Side-chain edits in a nanobody against a Sulfolobaceae ubiquitin

The starting design was a nanobody that sat with all three CDR loops against its target, a ubiquitin from the Sulfolobaceae. Numbering is sequential along each chain, with no antibody scheme applied. All structures and binding changes here were computational predictions, and none was measured.

Target sequence: MVKIVFEGPLSRQYGKSVEIYENSFYSIKAKLKDLGILNEKDEVKPGYIVLVGDKDIRLFTDDERVLFNNEIRVIPINHGG

Starting nanobody: QVQLQESGGGLVEAGGSLRLSCLGSGLDFRYATMGWFRQAPGKEREFVASIISILGITNYADSVKGRFTISRDNAKNTVYLQMSSLKPEDTAVYYCAGVDDTQGLVWGQGTQVTVSS

Co-folded model of the target and the binder:
């Protein structure tokens, strides 16, 4: 089971967290895409940082073992410069 | 265009220290995620450390926790890796990496670190 935690304003929209009983990178990306956090190319959309534990998801190479012991945090950010 | 340039590599005795630097251009370090990876001969490139500048969040591979510290100087567009208590197993080419909302993952050219016993 993997927990996705929503920070800041996102927690009002989605609740503080959701649980996913499949813990593959594929299923996590599918959920994030369904929530509108990833685009159709599985890229994180502007305005979000997605962490697996404390590591930016964009730095991962497909090592699914990392997902068993970590929370996924979705953090909205302001790129207003 | 984004360019990353590592420096500070070299030969060091086991137990010693080195500080690597990564100078970036074309990325806004305030919003980028920066990191260090390494690749020993015959092995796959592996994660070492990362820093998410706007959040101040750092992350380390288990093999370097407590020995390596990642930090940044946004005014100089530079990320550092302070390496201490170095072991022969830390011998590798060290690569700086960077990513932000407008760029995919970008790599530097690498700097060699050799730890002798």
């Amino acid at each position: 089971m993997v927990k996705i935690v929503f920070e800041g304003p996102l927690s009002r929209q989605y609740g503080k967290s959701v649980e996913i009983y499949e813990n593959s990178f594929y299923s996590i990306k599918a959920k994030l895409k369904d929530l509108g956090i990833l685009n159709e190319k599985d890229e994180v959309k502007p305005g979000y940082i997605v962490l697996v534990g404390d590591k930016d998801i964009r730095l991962f190479t497909d090592d699914e073992r990392v997902l068993f012991n970590n929370e996924i945090r979705v953090i909205p950010i302001n790129h207003g410069g | 265009q984004v360019q990353l340039q590592e420096s500070g590599g070299g030969l060091v005795e086991a137990g010693g220290s080195l500080r690597l630097s990564c100078l970036g251009s074309g990325l806004d370090f305030r919003y980028a995620t920066m990191g260090w990876f390494r690749q020993a001969p015959g092995k796959e490139r592996e994660f070492v450390a990362s820093i998410i500048s706007i959040l101040g969040i750092t992350n380390y591979a288990d093999s370097v926790k407590g020995r390596f510290t990642i930090s940044r100087d946004n005014a100089k567009n530079t990320v550092y890796l302070q390496m201490s208590s170095l072991k022969p197993e830390d011998t590798a080419v060290y690569y700086c990496a960077g990513v932000d909302d407008t760029q995919g993952l970008v790599w530097g050219q690498g700097t060699q670190v050799t730890v002798s016993s």

In CDR2, the binder's I52, I54 and L55 covered a hydrophobic patch formed by target I49, L51, I75 and I77. Binder I57 and N59 lay against target D54, and framework F47 against target K55. In CDR1, Y31 rested on target H79, while T33 met target D56 and L59. CDR3 engaged target R58 through V99, D100 and D101. Each step edited the binder and was compared with the template, meaning the best design so far.

Step 1 was I52N, and predicted affinity went down. The binder's isoleucine had lain against target I49 and L51, whereas the variant could not be placed reliably. A polar amide was probably a poor partner for those hydrocarbon side chains.

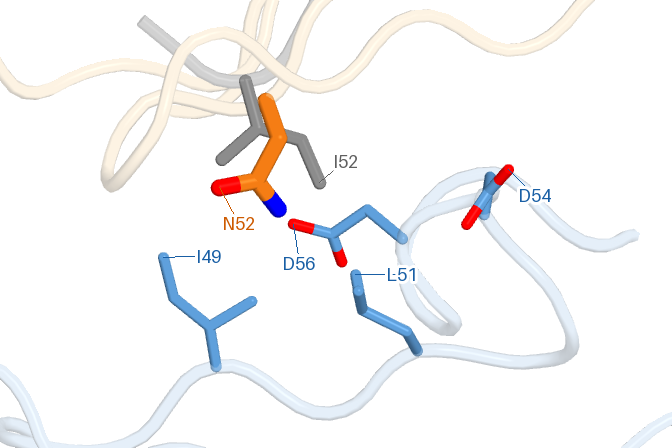
I52N overlaid on the template's pose near target I49, L51, D54 and D56, with the old side chain gray, the new one orange and target residues blue. In every panel, a dashed line is a polar contact in that particular model; the text follows the consensus of the predictions, so the two can differ.

Step 2, Y31S/V99W, was computed to be negative for binding. Binder Y31 had leaned on target H79, and V99 on target R58. Serine removed a ring from one site while tryptophan added considerable bulk at the other. No trustworthy complex emerged, and either edit could have been responsible.

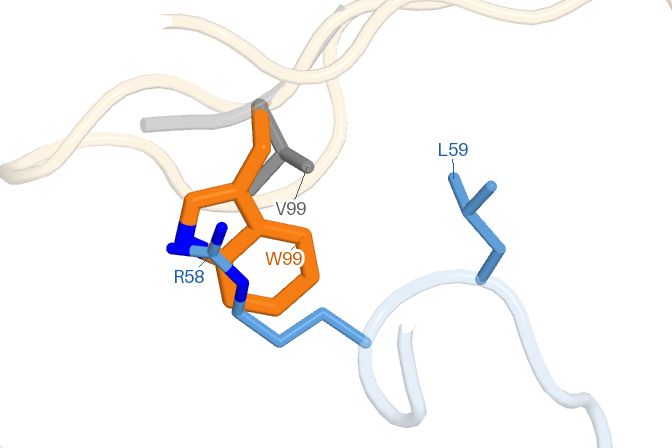
V99W superimposed on the template's pose beside target R58 and L59.

In step 3, S50I yielded a binder predicted to grip the target less firmly. This CDR2 serine had only grazed target L59, and the variant's placement was uncertain. A larger, branched side chain may have lacked room there, although so faint an original contact explained little.

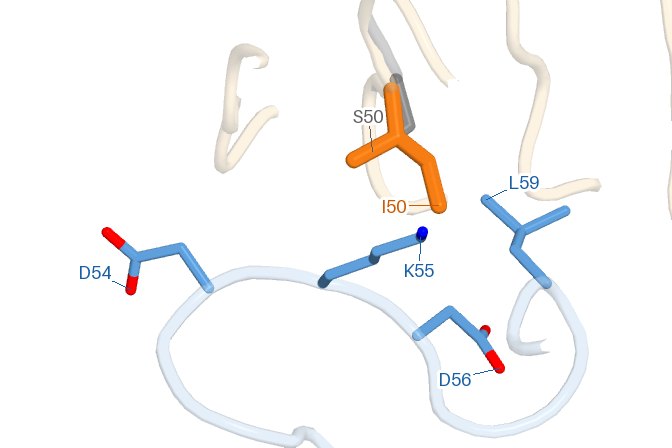
S50I overlaid on the template's pose near target D54, K55, D56 and L59.

Step 4 tried R30G/V99I, and expected affinity fell. Binder R30, in CDR1, had made no lasting contact, while V99 had rested against target R58. With no dependable model of the variant, the effect of a more flexible CDR1 could not be separated from that of an extra carbon at position 99.

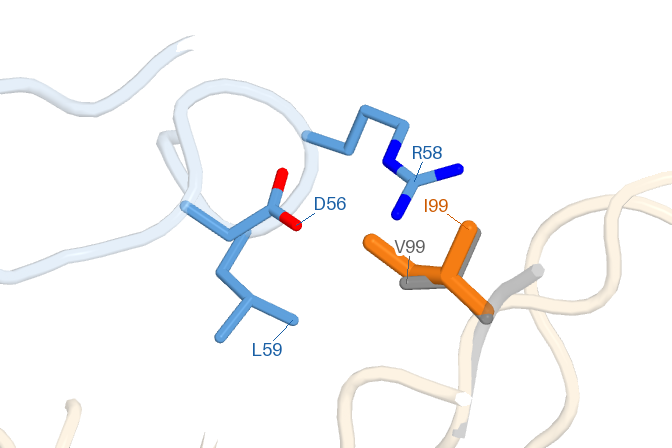
V99I placed on the template's pose with target D56, R58 and L59.

In step 5, T33Y/D101Y came out unfavorable for computed binding. Binder T33 had hydrogen-bonded to target D56 and lain against L59. Binder D101 had formed a salt bridge with target R58, hydrogen-bonded to H79 and the G47 backbone, and touched P46. Both small polar residues became large rings at once, and the resulting complex was too uncertain to show which mattered.

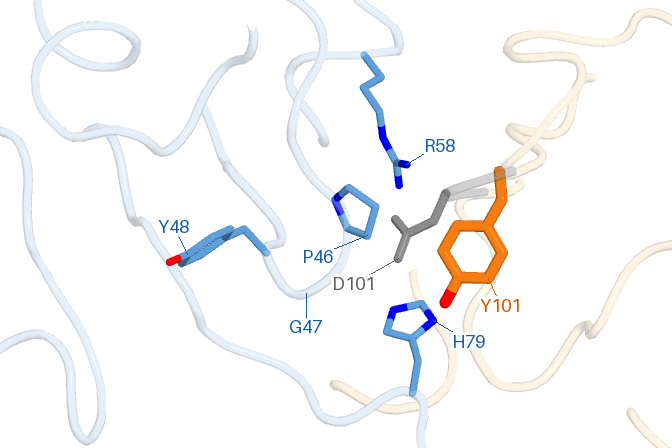
D101Y overlaid on the template's pose among target P46, G47, Y48, R58 and H79.

Step 6, I54R, gave a binder expected to hold the target less tightly. The CDR2 isoleucine had sat against target I77, and the arginine variant found no convincing position. A long, charged side chain plausibly suited that nonpolar contact less well.

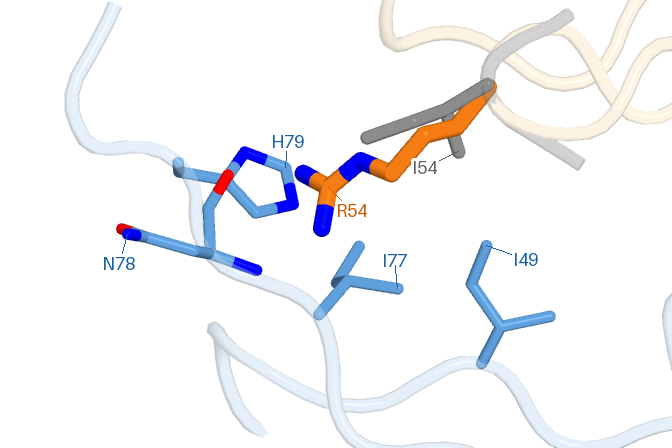
I54R superimposed on the template's pose near target I49, I77, N78 and H79.

Step 7 combined Y31T/N59Y, and predicted affinity dropped. The binder lost the ring that had met target H79 and gained one where N59 had adjoined target D54. Lost contact at the first site or crowding at the second could account for this, but the variant could not be modelled with confidence.

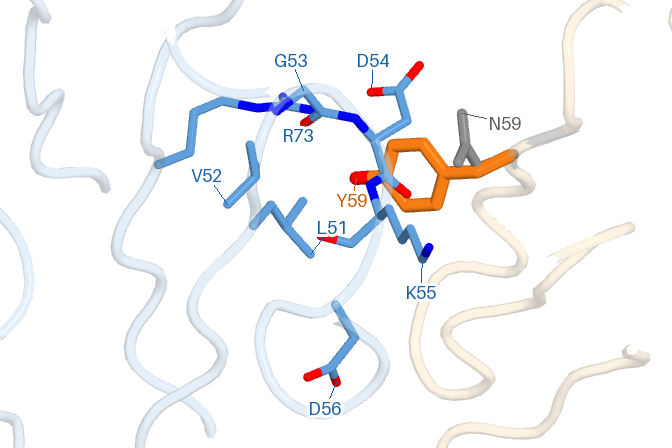
N59Y placed on the template's pose beside the target stretch from L51 to D56 and R73.

Step 8, I52Y/N59W, had a negative computed effect on binding. Large aromatics replaced the binder's isoleucine at target I49 and L51 and its asparagine at target D54. The variant's arrangement remained unresolved. CDR2 may have fitted too closely to accept such bulk, though neither edit was tested alone.

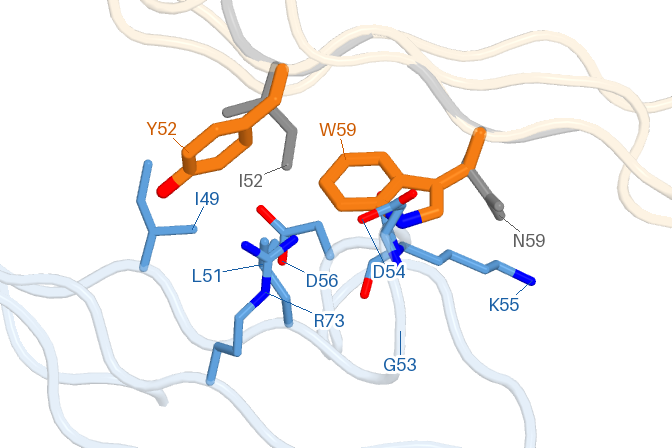
I52Y/N59W overlaid on the template's pose near target I49, L51, D54, K55 and D56.

In step 9, R30G/Y31F produced a binder with a looser predicted grip. Binder R30 had not steadily touched the target, and phenylalanine preserved the ring that Y31 had presented to target H79. No reliable complex resulted, and the old contacts did not explain why. The missing hydroxyl, the lost charge or a more mobile loop might each have contributed.

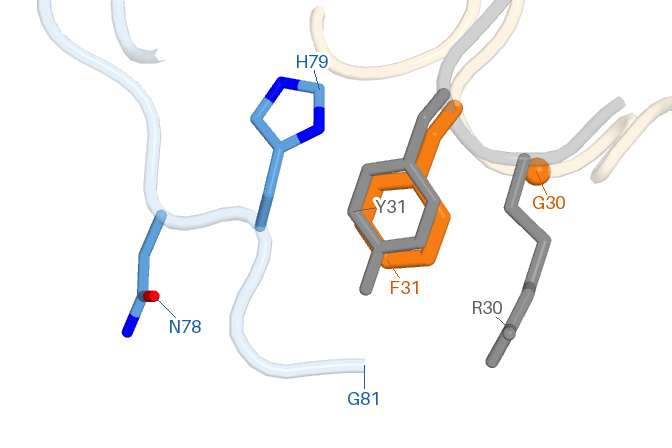
Y31F/R30G superimposed on the template's pose near target N78, H79 and G81.

Step 10 was L55K/N59K, and modelled affinity declined. Binder L55 had covered target I49 and I75, an unpromising place for a charge. Lysine at binder position 59 might have complemented its neighbor, target D54, but the variant had no credible placement, so any such benefit could not be assessed.

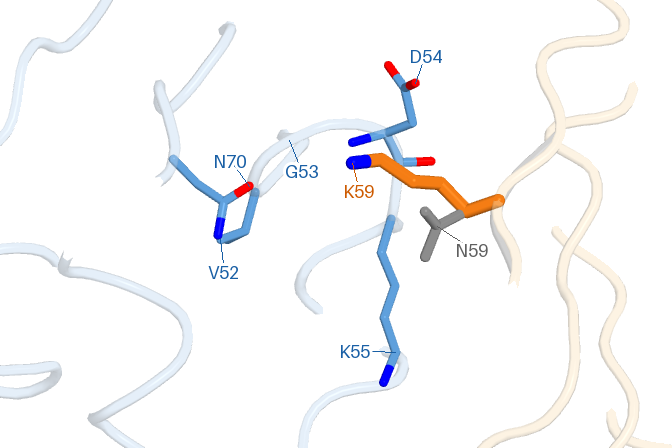
N59K overlaid on the template's pose with target V52, G53, D54, K55 and N70.

Step 11, I57R/G104P, was computed to be positive for binding and became the template. Binder I57 had lain against target D54, whereas the arginine only brushed target L51. Position 104, in CDR3, made no steady contact as either glycine or proline.

The gains appeared elsewhere. The binder's framework residues F37 and F47 now met target F60, and its E44 formed a salt bridge with target R65, while its D101 no longer rested on target H79. Proline may have stiffened CDR3, and arginine may have suited the acidic surroundings, but neither could be credited separately.

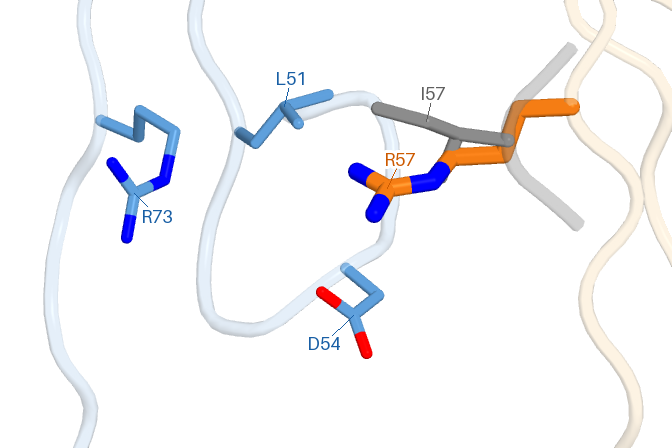
I57R shown with target L51, D54 and R73.

In step 12, L105N yielded a binder predicted to grip about as firmly as the template, and the edit was not kept. The CDR3 leucine had contacted target L59 and T61. Asparagine gave up T61 but stayed against L59 and hydrogen-bonded to its backbone, while binder V99 also reached that leucine. The new interactions apparently just balanced what was lost.

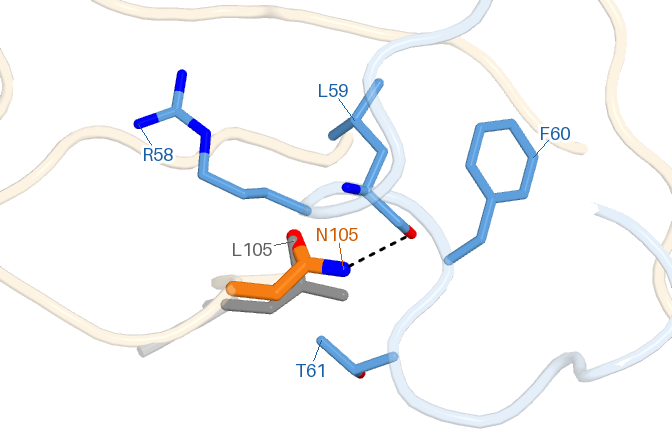
L105N shown with target R58, L59, F60 and T61.

Step 13 tried Y31T/D100R, and predicted affinity went down. Binder T31 lost the tyrosine's contact with target H79 and merely skimmed R58. Binder R100 touched that arginine as lightly as the aspartate had, but brought a like charge near it. Although binder T102 picked up target E43, the framework contacts with target F60 and R65 disappeared. The cost could not be assigned to one edit.

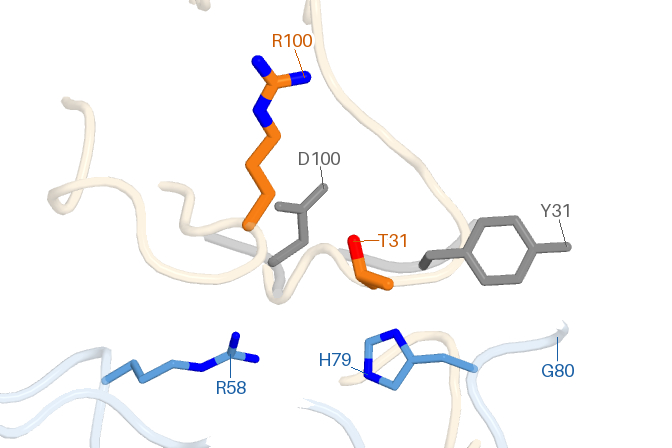
Y31T/D100R shown with target R58, H79 and G80.

Step 14, I52T, was strongly negative for computed binding. In this template, binder I52 lay against target D56. Threonine retained the branching but was shorter and more polar, and the variant could not be positioned with any certainty. It probably filled the space less well.

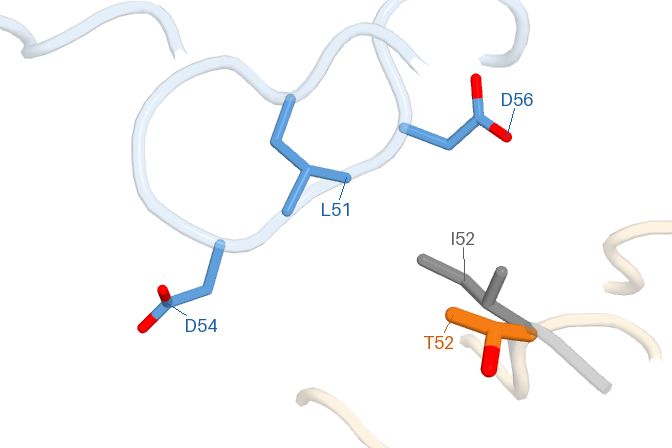
I52T overlaid on the template's pose near target L51, D54 and D56.

In step 15, I52M gave a binder predicted to grip far less firmly. Methionine offered a nonpolar but flexible, unbranched chain where the isoleucine had met target D56, and again no dependable complex emerged. Taken with the asparagine, threonine and tyrosine variants, this suggested that the site needed isoleucine's shape as well as its hydrophobicity.

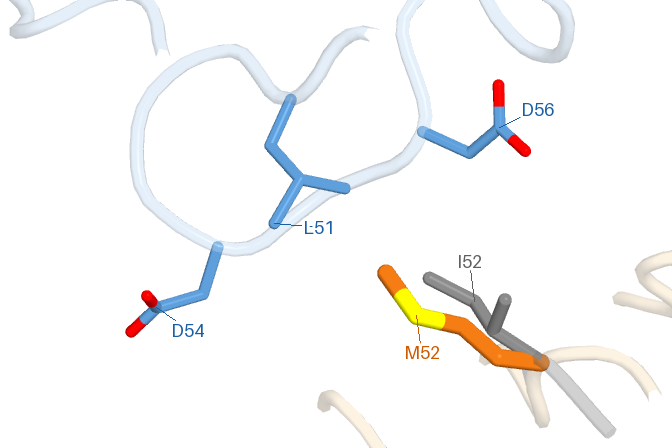
I52M superimposed on the template's pose near target L51, D54 and D56.

Step 16 was D101Y, and predicted affinity went up, making this variant the template. The binder's aspartate had touched target P46 and formed a salt bridge with R58. Tyrosine spread across target V44, K45, P46, R58, I77 and H79 and hydrogen-bonded to the Y48 backbone. Broad ring contact with a polar anchor seemingly outweighed the lost charge pair.

The same edit had been part of the unfavorable pair in step 5. That cast suspicion on T33Y, although the template had also changed in between.

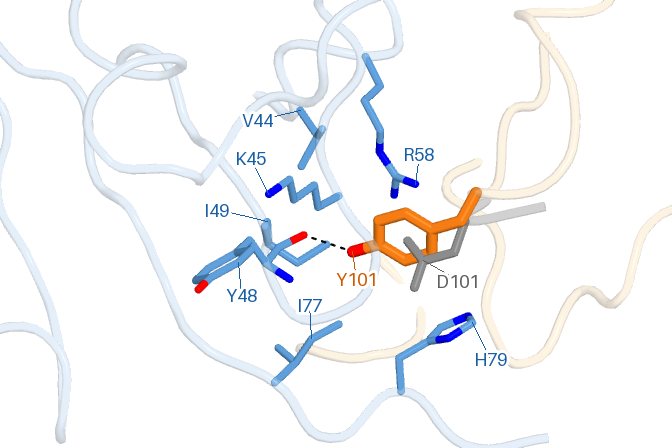
D101Y shown with target V44, K45, Y48, I49, R58, I77 and H79.

Step 17, N59S/D100S, was computed to favor binding and was carried forward. Binder S59 kept the asparagine's contact with target D54 and added a hydrogen bond to it, while S100, like the aspartate, scarcely reached target R58. Elsewhere, binder I52 met target I49 and binder R57 formed a salt bridge with target E7, though binder Y101 left target R58. Smaller side chains may have let the loops settle differently, but their separate effects were unknown.

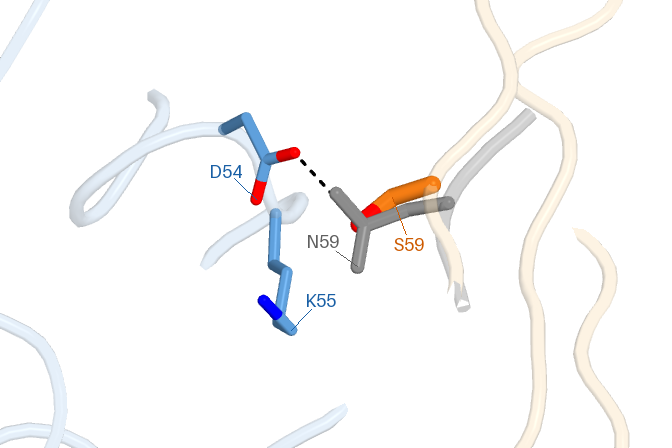
N59S shown with target D54 and K55.

The best design overall therefore carried I57R/N59S/D100S/D101Y/G104P. It was predicted to bind far better than the starting nanobody, with moderate confidence in the modelled interface.

Final nanobody: QVQLQESGGGLVEAGGSLRLSCLGSGLDFRYATMGWFRQAPGKEREFVASIISILGRTSYADSVKGRFTISRDNAKNTVYLQMSSLKPEDTAVYYCAGVSYTQPLVWGQGTQVTVSS

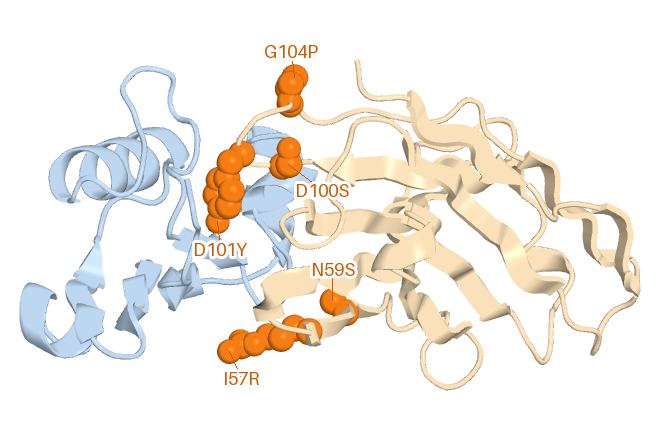
The whole final complex, with the target pale blue, the binder pale orange and side chains that differ from the start as orange spheres.

For this target, the predictions favored a hydrophobic CDR2 over target I49, I75 and I77, with isoleucine at binder positions 52 and 54 and leucine at 55. They also favored tyrosine at binder position 101, against the target's V44 to P46 loop, I77 and H79. Around the target's acidic residues, the best model used small hydroxyl side chains, binder T33 at D56 and S59 at D54, along with binder R57 opposite E7. Binder Y31 on target H79, V99 on target R58, and F37 and F47 on target F60 completed the main contacts, while position 105 accepted leucine or asparagine. Serine at 100 and proline at 104 belonged to favorable pairs but were never tested alone.

The predictions argued most strongly against replacing binder I52, and also against isoleucine at 50 and arginine at 54. Lysine at 55, larger side chains at 33, 59 or 99, and replacements for Y31 were best avoided too, on the weaker evidence of paired edits.